Target: a DUF3168 domain-containing protein from Nitrososphaeria archaeon, with the sequence MIELAQVVEDLLGELEGATGVSVRVGWRSEHDAYPLITLLMLDAGVEWASLDSRRFIYRLRFQIDIWHFSAEECDRLATRITARLAEWAYSRGYMGFRVESMRDVPSEEVYRKTVEVGFSLIG
Starting binder: a nanobody, numbered sequentially along the chain, with the sequence QVQLQESGGGLVQAGGSLRLSCVASGRISGRRLDVWFRQAPGKERKFVAAISDRKIGYAESVKGRFTISRDNAKNTVHLQMNSLKPEDTAVYYCHSIEFLRIAFYWGKGTQVTVSS

Predicted complex (target, then binder):
């Protein structure tokens, strides 16, 4: 049995390890200091189950926002994050890792880059 | 902190019906995935049914007999179990994944026993 909480804890650690930037879950802080990385879960579902129901596959999708005073650092951090997570997903035996989108999002005082990733894992 | 509590289990004869409910003790607001699992003594936990905002899925062994549903206003997930068979005997657990907080909740389980 896979523990999704552990998967998410590992993901948070990979983000912090790849960037050296503080990582937070969700929209929990309006006044956080920058630079900052925030993590949201966009979707989770069961995409497949075996006939005997002992095995099934979760599909998880996440949004990662990079907040920084430098647009160039947002770009660099996004590259490090996507490379690190692809390697991590592969090493863990996760399936179908994809960077589903990457966008610059207007923000008043800092630059914000949004990265959406998804991967599947046996539950 | 949110805790899930299952109810509606019990002893029933084969062919009978039971309706399980899973109620959260705190708020789970926003988008989520709800899953029912079951575990027979000495066996691995098995997937039963899942419901999200966009789709519902069932284990093959329960298709056509079980129906999962969710009442968001009451923060409750249901599993209607019809045409019960002895092999449906298990402890049934509810599990919820709250997307916004990235939070994971488990119920303590409710026993379902189907006598032949």
Every structure and every binding effect described here is calculated; none is measured in the laboratory.

The first step makes two substitutions in the binder's CDR3 loop: Ile102 to Ala and Phe104 to Asp. How does the pair compare with the starting design?

Prediction: the pair is predicted to destabilize the complex severely, so the starting design remains the running best. Ile102 sits among the target's Val8, Val25, Leu39, Leu40, Met41 and Phe62, while Phe104 lies against its Leu4, Ala5 and Val8. With Ala and Asp there, the model no longer finds a placement it trusts. A likely reason is that a small side chain and a charged one both suit this greasy surface poorly; the step cannot say which matters more.

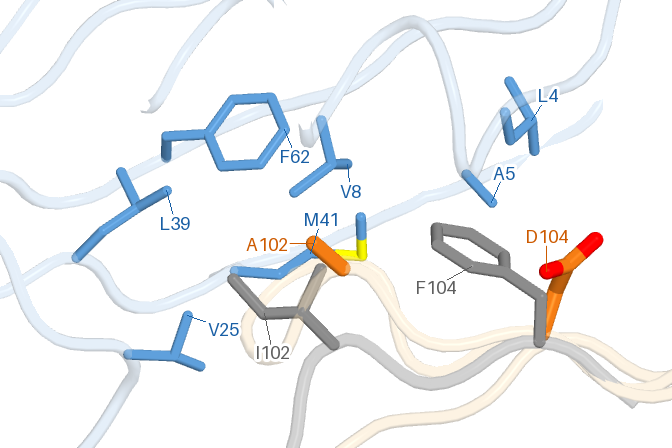
Ile102 to Ala and Phe104 to Asp, with the variant laid onto the earlier pose near the target's Leu4, Val8, Met41 and Phe62; old side chains are gray, new ones orange and target residues blue. The close-ups each come from a single predicted structure, whose polar contacts are dashed; the text counts only contacts that most of the models share.

Still in CDR3, the next step combines His95 to Tyr with Leu100 to Gly. Does the binder tolerate both?

Prediction: this variant underperforms in silico by a wide margin, and the running best is unchanged. Both original residues make only light contact: His95 with the target's Tyr58, and Leu100 with its Val25, Gly26, Trp27 and Leu40. Neither new residue can be placed reliably. Gly removes the Leu side chain and makes the backbone more flexible, which may contribute, but the effect of Tyr95 cannot be separated from it.

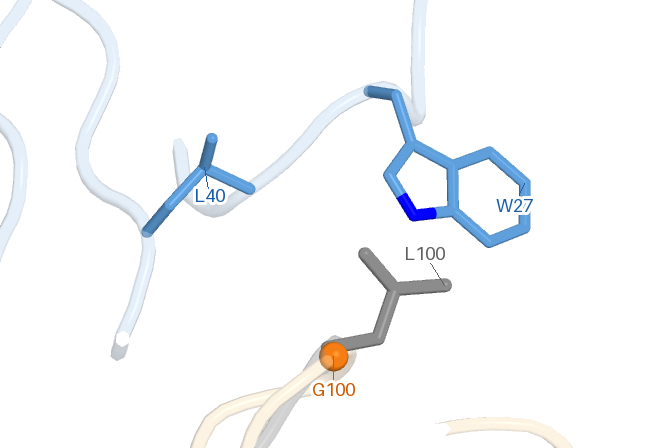
Leu100 to Gly, with the variant laid onto the earlier pose beside the target's Trp27 and Leu40.

Now one substitution falls in CDR1, Leu33 to Trp, and one in CDR3, Phe99 to Leu. What happens when both hydrophobic residues change size?

Prediction: the complex is predicted to be strongly destabilized, and the running best stands. Leu33 touches the target's Ala44, Gly45 and Tyr58; Phe99 covers Met41, Leu42, Asp43 and Ala44. The variant has no trustworthy pose. Trp is much bulkier than Leu and may not fit at position 33, though this step alone cannot clear Leu99 of blame.

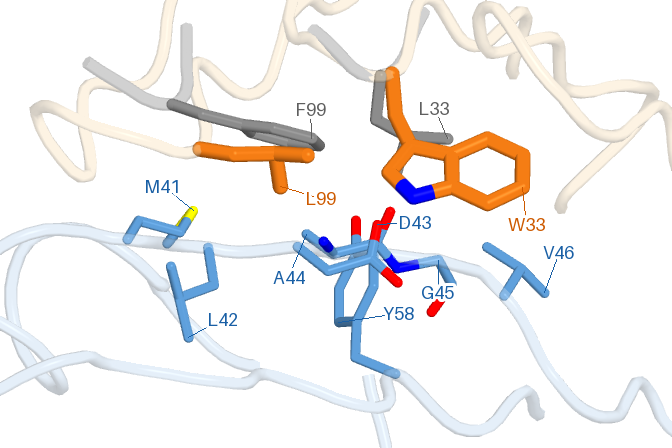
Leu33 to Trp and Phe99 to Leu, with the variant laid onto the earlier pose near the target's Met41, Asp43, Ala44 and Tyr58.

Phe99 to Leu appears again, this time beside a different CDR1 substitution, Arg31 to Met. Does the new partner change the result?

Prediction: it does, and this variant outperforms the running best in silico by a wide margin, so both substitutions are carried forward. Arg31 gives up a salt bridge with the target's Asp43 and a hydrogen bond to the backbone of Leu42, and Met31 makes no steady contact in return. Leu99 keeps Met41, Asp43 and Ala44. Elsewhere, the binder's Leu100 gains a backbone-to-backbone hydrogen bond with Met41, and Phe37 gains contact with Met1. The two substitutions share the credit. Since Leu99 is accepted here, Trp33 becomes the likelier culprit in the previous step.

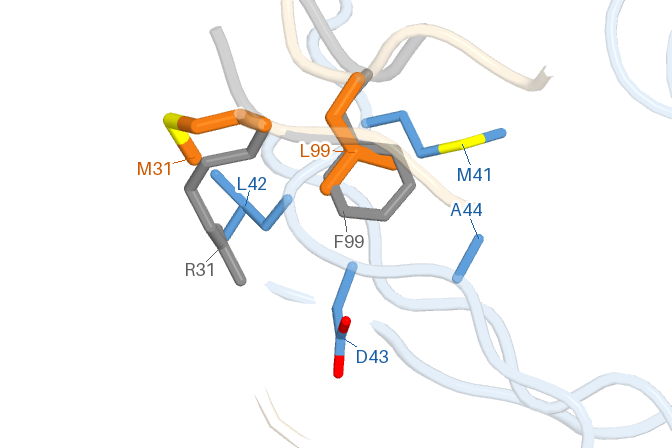
Phe99 to Leu and Arg31 to Met, near the target's Met41, Leu42, Asp43 and Ala44.

From this new running best, CDR3 takes two neighboring substitutions: Leu99 to Trp and Leu100 to Gln. Is a larger ring beside a polar side chain an advantage?

Prediction: no, the pair underperforms in silico by a large margin and is dropped. Leu99 had been resting on the target's Met41, Asp43 and Ala44, with Leu100 paired to Met41 through the backbone. The model loses confidence in the whole arrangement. The bulk of Trp and the polarity of Gln are both plausible causes, and nothing here separates them.

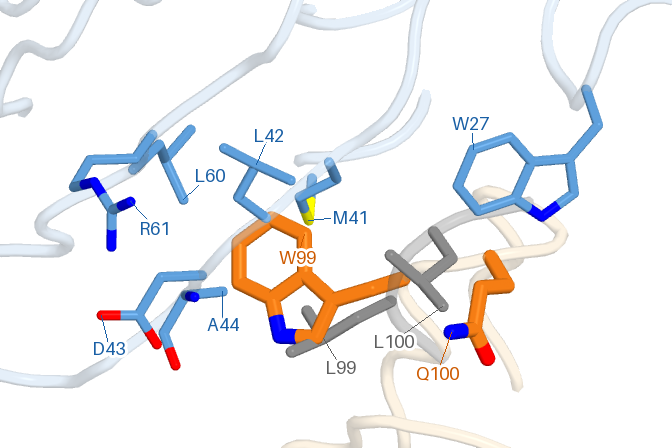
Leu99 to Trp and Leu100 to Gln, with the variant laid onto the earlier pose near the target's Trp27, Met41, Asp43 and Ala44.

The next step replaces two glycines, Gly30 with Asn in CDR1 and Gly57 with Ile in CDR2. Can new side chains help where there were none?

Prediction: the pair is predicted to stabilize the complex, a clear gain though not described as a large one, and it joins the running best. Neither glycine makes steady contact beforehand. Asn30 still makes none, whereas Ile57 now reaches the target's Val46. One backbone hydrogen bond from the binder's Phe47 to Ser53 is lost. The new hydrophobic contact is a reasonable explanation, but Asn30 is not tested alone.

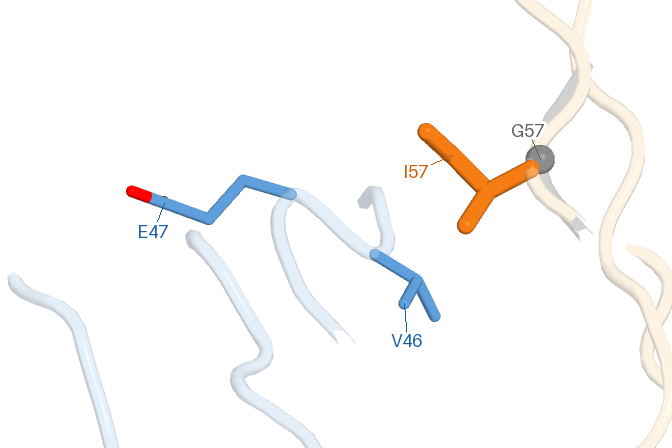
Gly57 to Ile, near the target's Val46 and Glu47.

Back in CDR3, Leu100 to Asp is joined by Ile102 to Tyr. Does this part of the loop accept more polar character?

Prediction: it appears not to, as the variant is predicted to destabilize the complex severely, leaving the running best as it was. Ile102 lies among the target's Val8, Val25, Leu39, Met41 and Phe62, and no dependable pose survives its replacement. A charge at 100 and a larger, more polar side chain at 102 both look ill suited to hydrophobic surroundings.

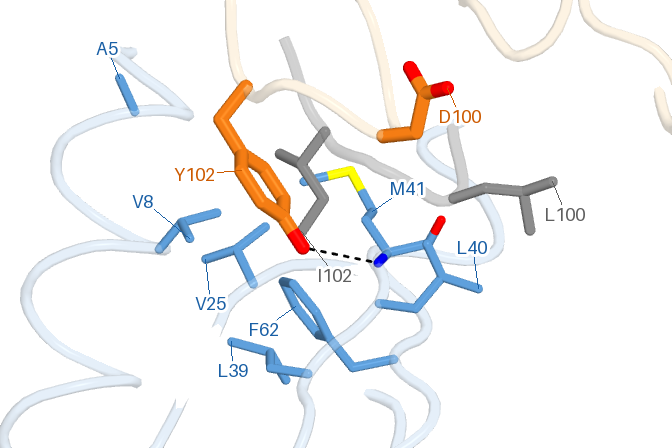
Ile102 to Tyr and Leu100 to Asp, near the target's Val8, Val25, Met41 and Phe62.

The following step puts Arg in place of Leu33 in CDR1 and Tyr in place of Phe104 in CDR3. Will the target accept a positive charge and an added hydroxyl?

Prediction: the variant falls far below the running best in silico and is not kept. The contacts at stake are those of Leu33 with the target's Ala44, Gly45 and Tyr58, and of Phe104 with Leu4, Ala5 and Val8. The model cannot settle on a binding mode. Arg brings both charge and length to a site that held a compact hydrophobic residue, a probable source of trouble, while the share due to Tyr104 stays unknown.

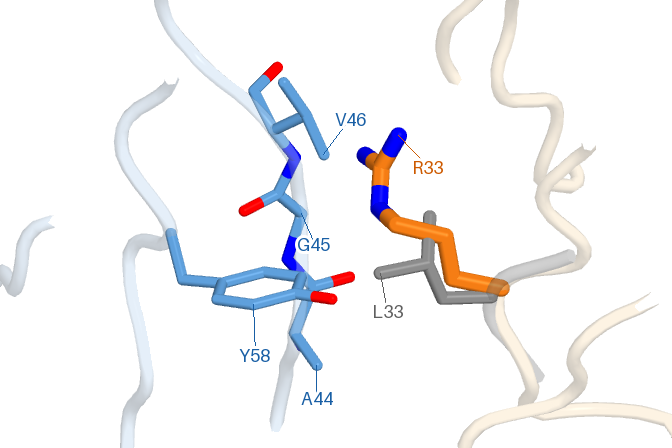
Leu33 to Arg, with the variant laid onto the earlier pose near the target's Ala44, Gly45, Val46 and Tyr58.

Leu33 changes to Tyr in the next step, together with Glu98 to Asp in CDR3. Is an uncharged aromatic residue better received?

Prediction: it is not, since this pair too is predicted to be strongly destabilizing, and the running best holds. Glu98 only grazes the target's Met41 and Asp keeps its charge, so the loss of Leu33 is the stronger suspect. With no reliable pose, that remains an inference.

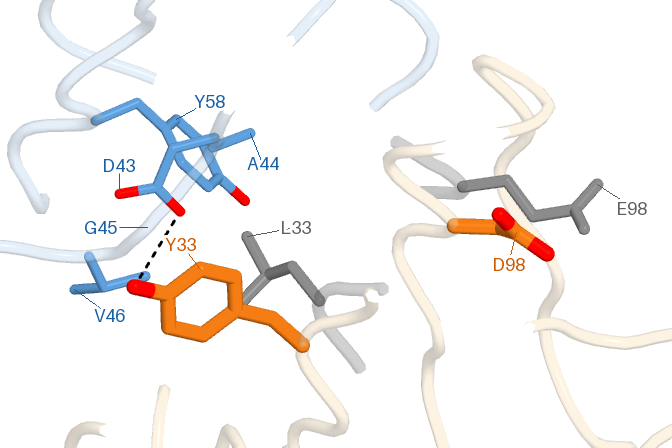
Leu33 to Tyr and Glu98 to Asp, near the target's Asp43, Ala44, Gly45 and Tyr58.

Trp returns at position 33, now with Phe104 to Leu. Does it fare better in the improved background?

Prediction: the variant underperforms in silico by a wide margin, so neither substitution is retained. Once more the predicted placement is unreliable. Trp33 has now failed with two different partners, consistent with its being too large there. Leu104 stays hydrophobic but lacks the aromatic ring that met Leu4, Ala5 and Val8, and may add to the damage.

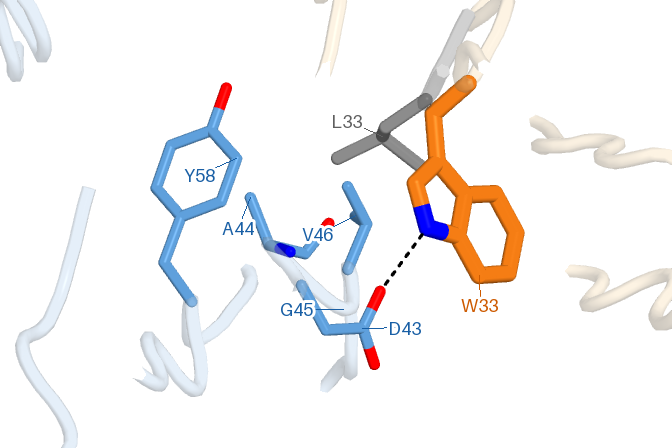
Leu33 to Trp, near the target's Asp43, Ala44, Gly45 and Tyr58.

Ala59 to His, near the end of CDR2, is paired with Arg101 to Ile in CDR3. Do these more peripheral positions offer room for improvement?

Prediction: the pair is predicted to destabilize the complex, plainly but not drastically, and the running best is unchanged. His59 actually gains contact with the target's Ser53 and side-chain hydrogen bonds to the backbones of Leu51 and Ser53. Ile101 keeps light contact with Val25, Gly26 and Leu40 but loses Trp27. These contacts do not explain the poorer result; added hydrogen bonds are no guarantee of a better design.

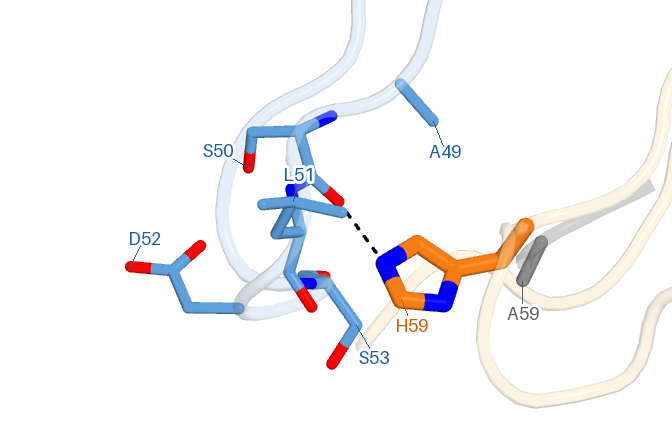
Ala59 to His, near the target's Ala49, Leu51, Asp52 and Ser53.

Next, Leu99 goes back to Phe while Ile102 becomes Val. Can the original aromatic residue work with a slightly smaller neighbor?

Prediction: the combination falls well short of the running best in silico. Here the pose survives, so the contacts can be compared. Phe99 regains the target's Leu42 while keeping Met41, Asp43 and Ala44. Val102 retains Val8, Val25 and Met41 but loses Leu39 and Phe62, and Leu100 loses its backbone hydrogen bond with Met41. The shorter Val probably fills the hydrophobic site less well, though Phe99 may share responsibility.

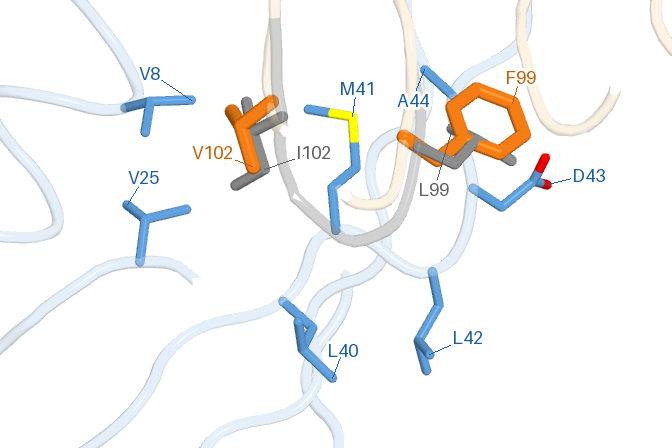
Ile102 to Val and Leu99 to Phe, near the target's Val8, Val25, Met41 and Ala44.

Leu33 to Asn now comes with Ile97 to Leu in CDR3. Does a small polar residue suit position 33?

Prediction: apparently not, as the pair is predicted to destabilize the complex severely and the running best remains. Ile97 meets the target's Leu4, and its replacement is also hydrophobic, so the polarity of Asn33 is the more obvious concern. The model offers no dependable pose to confirm this.

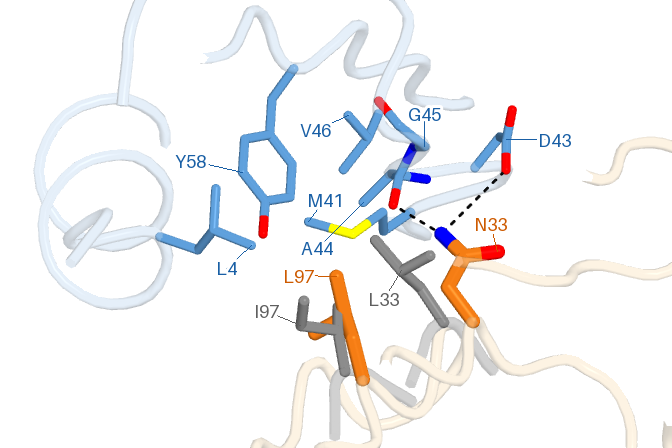
Leu33 to Asn and Ile97 to Leu, near the target's Leu4, Met41, Ala44 and Tyr58.

Ala50 to Val in CDR2 and Glu98 to Met in CDR3 both add hydrophobic character. Does more of it help?

Prediction: no, the variant underperforms in silico by a large margin and is set aside. Ala50 already touches the target's Val46, and Glu98 has only slight contact with Met41. The model loses its confident placement. Val is bulkier than Ala and may crowd a tight spot, but Met98 could be equally at fault.

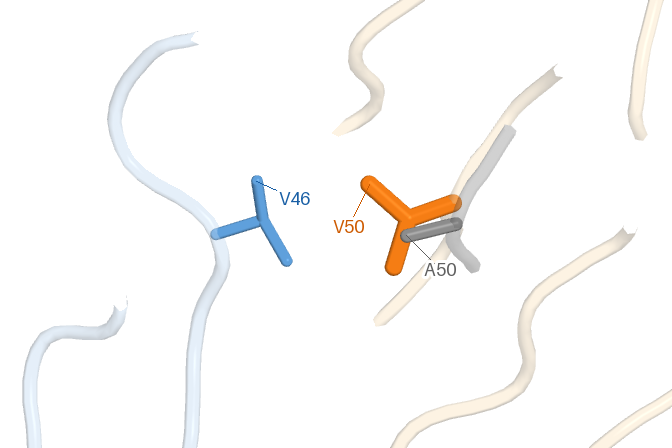
Ala50 to Val, near the target's Val46.

The next step trims two hydrophobic residues, Ile57 to Thr and Leu99 to Ala. Can polar contacts make up for the lost bulk?

Prediction: not fully, because the pair is predicted to destabilize the complex to a clear but moderate degree, and the running best stays. Thr57 keeps touching the target's Val46 and adds a side-chain hydrogen bond to its backbone, while the binder's Lys55 gains one to the backbone of Glu47. Ala99, however, has only faint contact with Met41, Leu42 and Asp43. Losing hydrophobic bulk at 99 is the likelier cause, though the step does not isolate it.

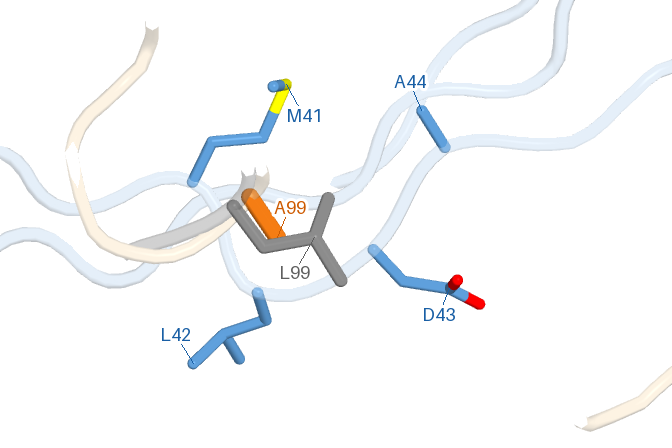
Leu99 to Ala, near the target's Met41, Leu42, Asp43 and Ala44.

Two Met residues now enter together, at Ser52 in CDR2 and His95 in CDR3. Do long, flexible side chains find a use there?

Prediction: they seem not to, for the variant is predicted to be severely destabilizing and is not carried forward. Ser52 lightly touches the target's Ala44 and His95 its Tyr58, so little direct contact is at stake. The old contacts do not account for so large a loss, and without a trusted pose the cause stays open.

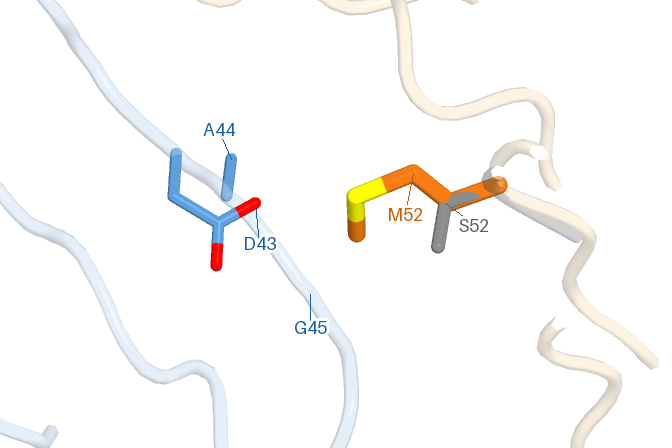
Ser52 to Met, with the variant laid onto the earlier pose near the target's Asp43, Ala44 and Gly45.

CDR3 changes once more, with Leu100 to Thr and Phe104 to Met. Is a flexible hydrophobic residue an adequate stand-in for Phe?

Prediction: the pair underperforms in silico by a wide margin, leaving the running best intact. Phe104 had covered the target's Leu4, Ala5 and Val8, and no reliable pose remains after the step. Met is hydrophobic but not aromatic, so the lost ring may matter; the more polar Thr100 may matter too.

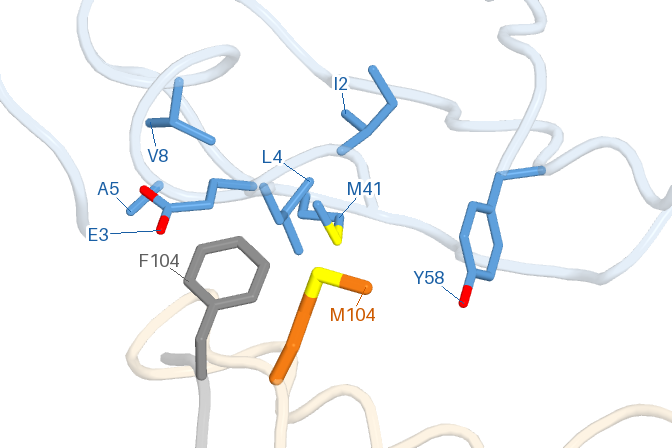
Phe104 to Met, near the target's Leu4, Ala5, Val8 and Met41.

The overall best design therefore carries Gly30 to Asn, Arg31 to Met, Gly57 to Ile and Phe99 to Leu, and is predicted to be far better than the start: QVQLQESGGGLVQAGGSLRLSCVASGRISNMRLDVWFRQAPGKERKFVAAISDRKIIYAESVKGRFTISRDNAKNTVHLQMNSLKPEDTAVYYCHSIELLRIAFYWGKGTQVTVSS

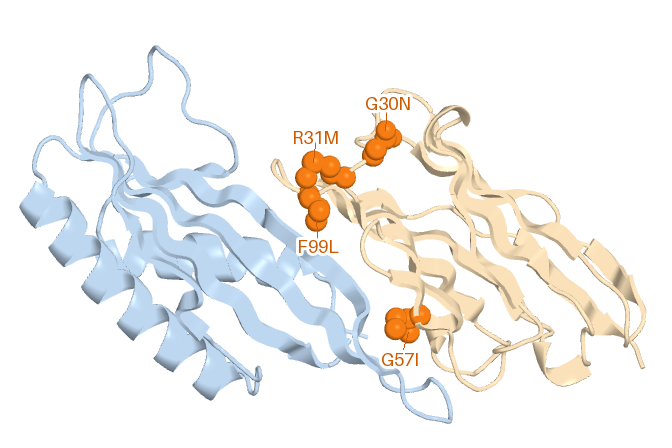
The whole final complex, with the target pale blue, the binder pale orange and the side chains that differ from the start as orange spheres.

What does this target want from a binder? The predictions favor a hydrophobic core built from the binder's Leu33, Leu99, Ile102 and Phe104. At 33, Leu is preferred over every tested alternative: Trp, Arg, Tyr and Asn all accompany large losses. At 102, Ile looks best matched to the pocket lined by the target's Val8, Val25, Leu39, Met41 and Phe62, since Ala, Val and Tyr all fare badly. At 104, an unmodified Phe is favored over Asp, Tyr, Leu and Met. At 99, a mid-sized Leu is favored, while Trp, Phe and Ala all appear in losing pairs. Position 57 seems to reward a hydrophobic side chain that reaches the target's Val46, and Leu100 is best left alone. Around this core, the binder's Glu44 and Arg54 keep salt bridges with the target's Arg54 and Asp43, so losing Arg31 does not leave Asp43 without a partner. The predictions advise against putting charge or extra polarity into the core, overfilling position 33, or counting hydrogen bonds as proof of improvement. Because substitutions are always made in pairs, each of these lessons is a well-supported suspicion rather than an isolated effect.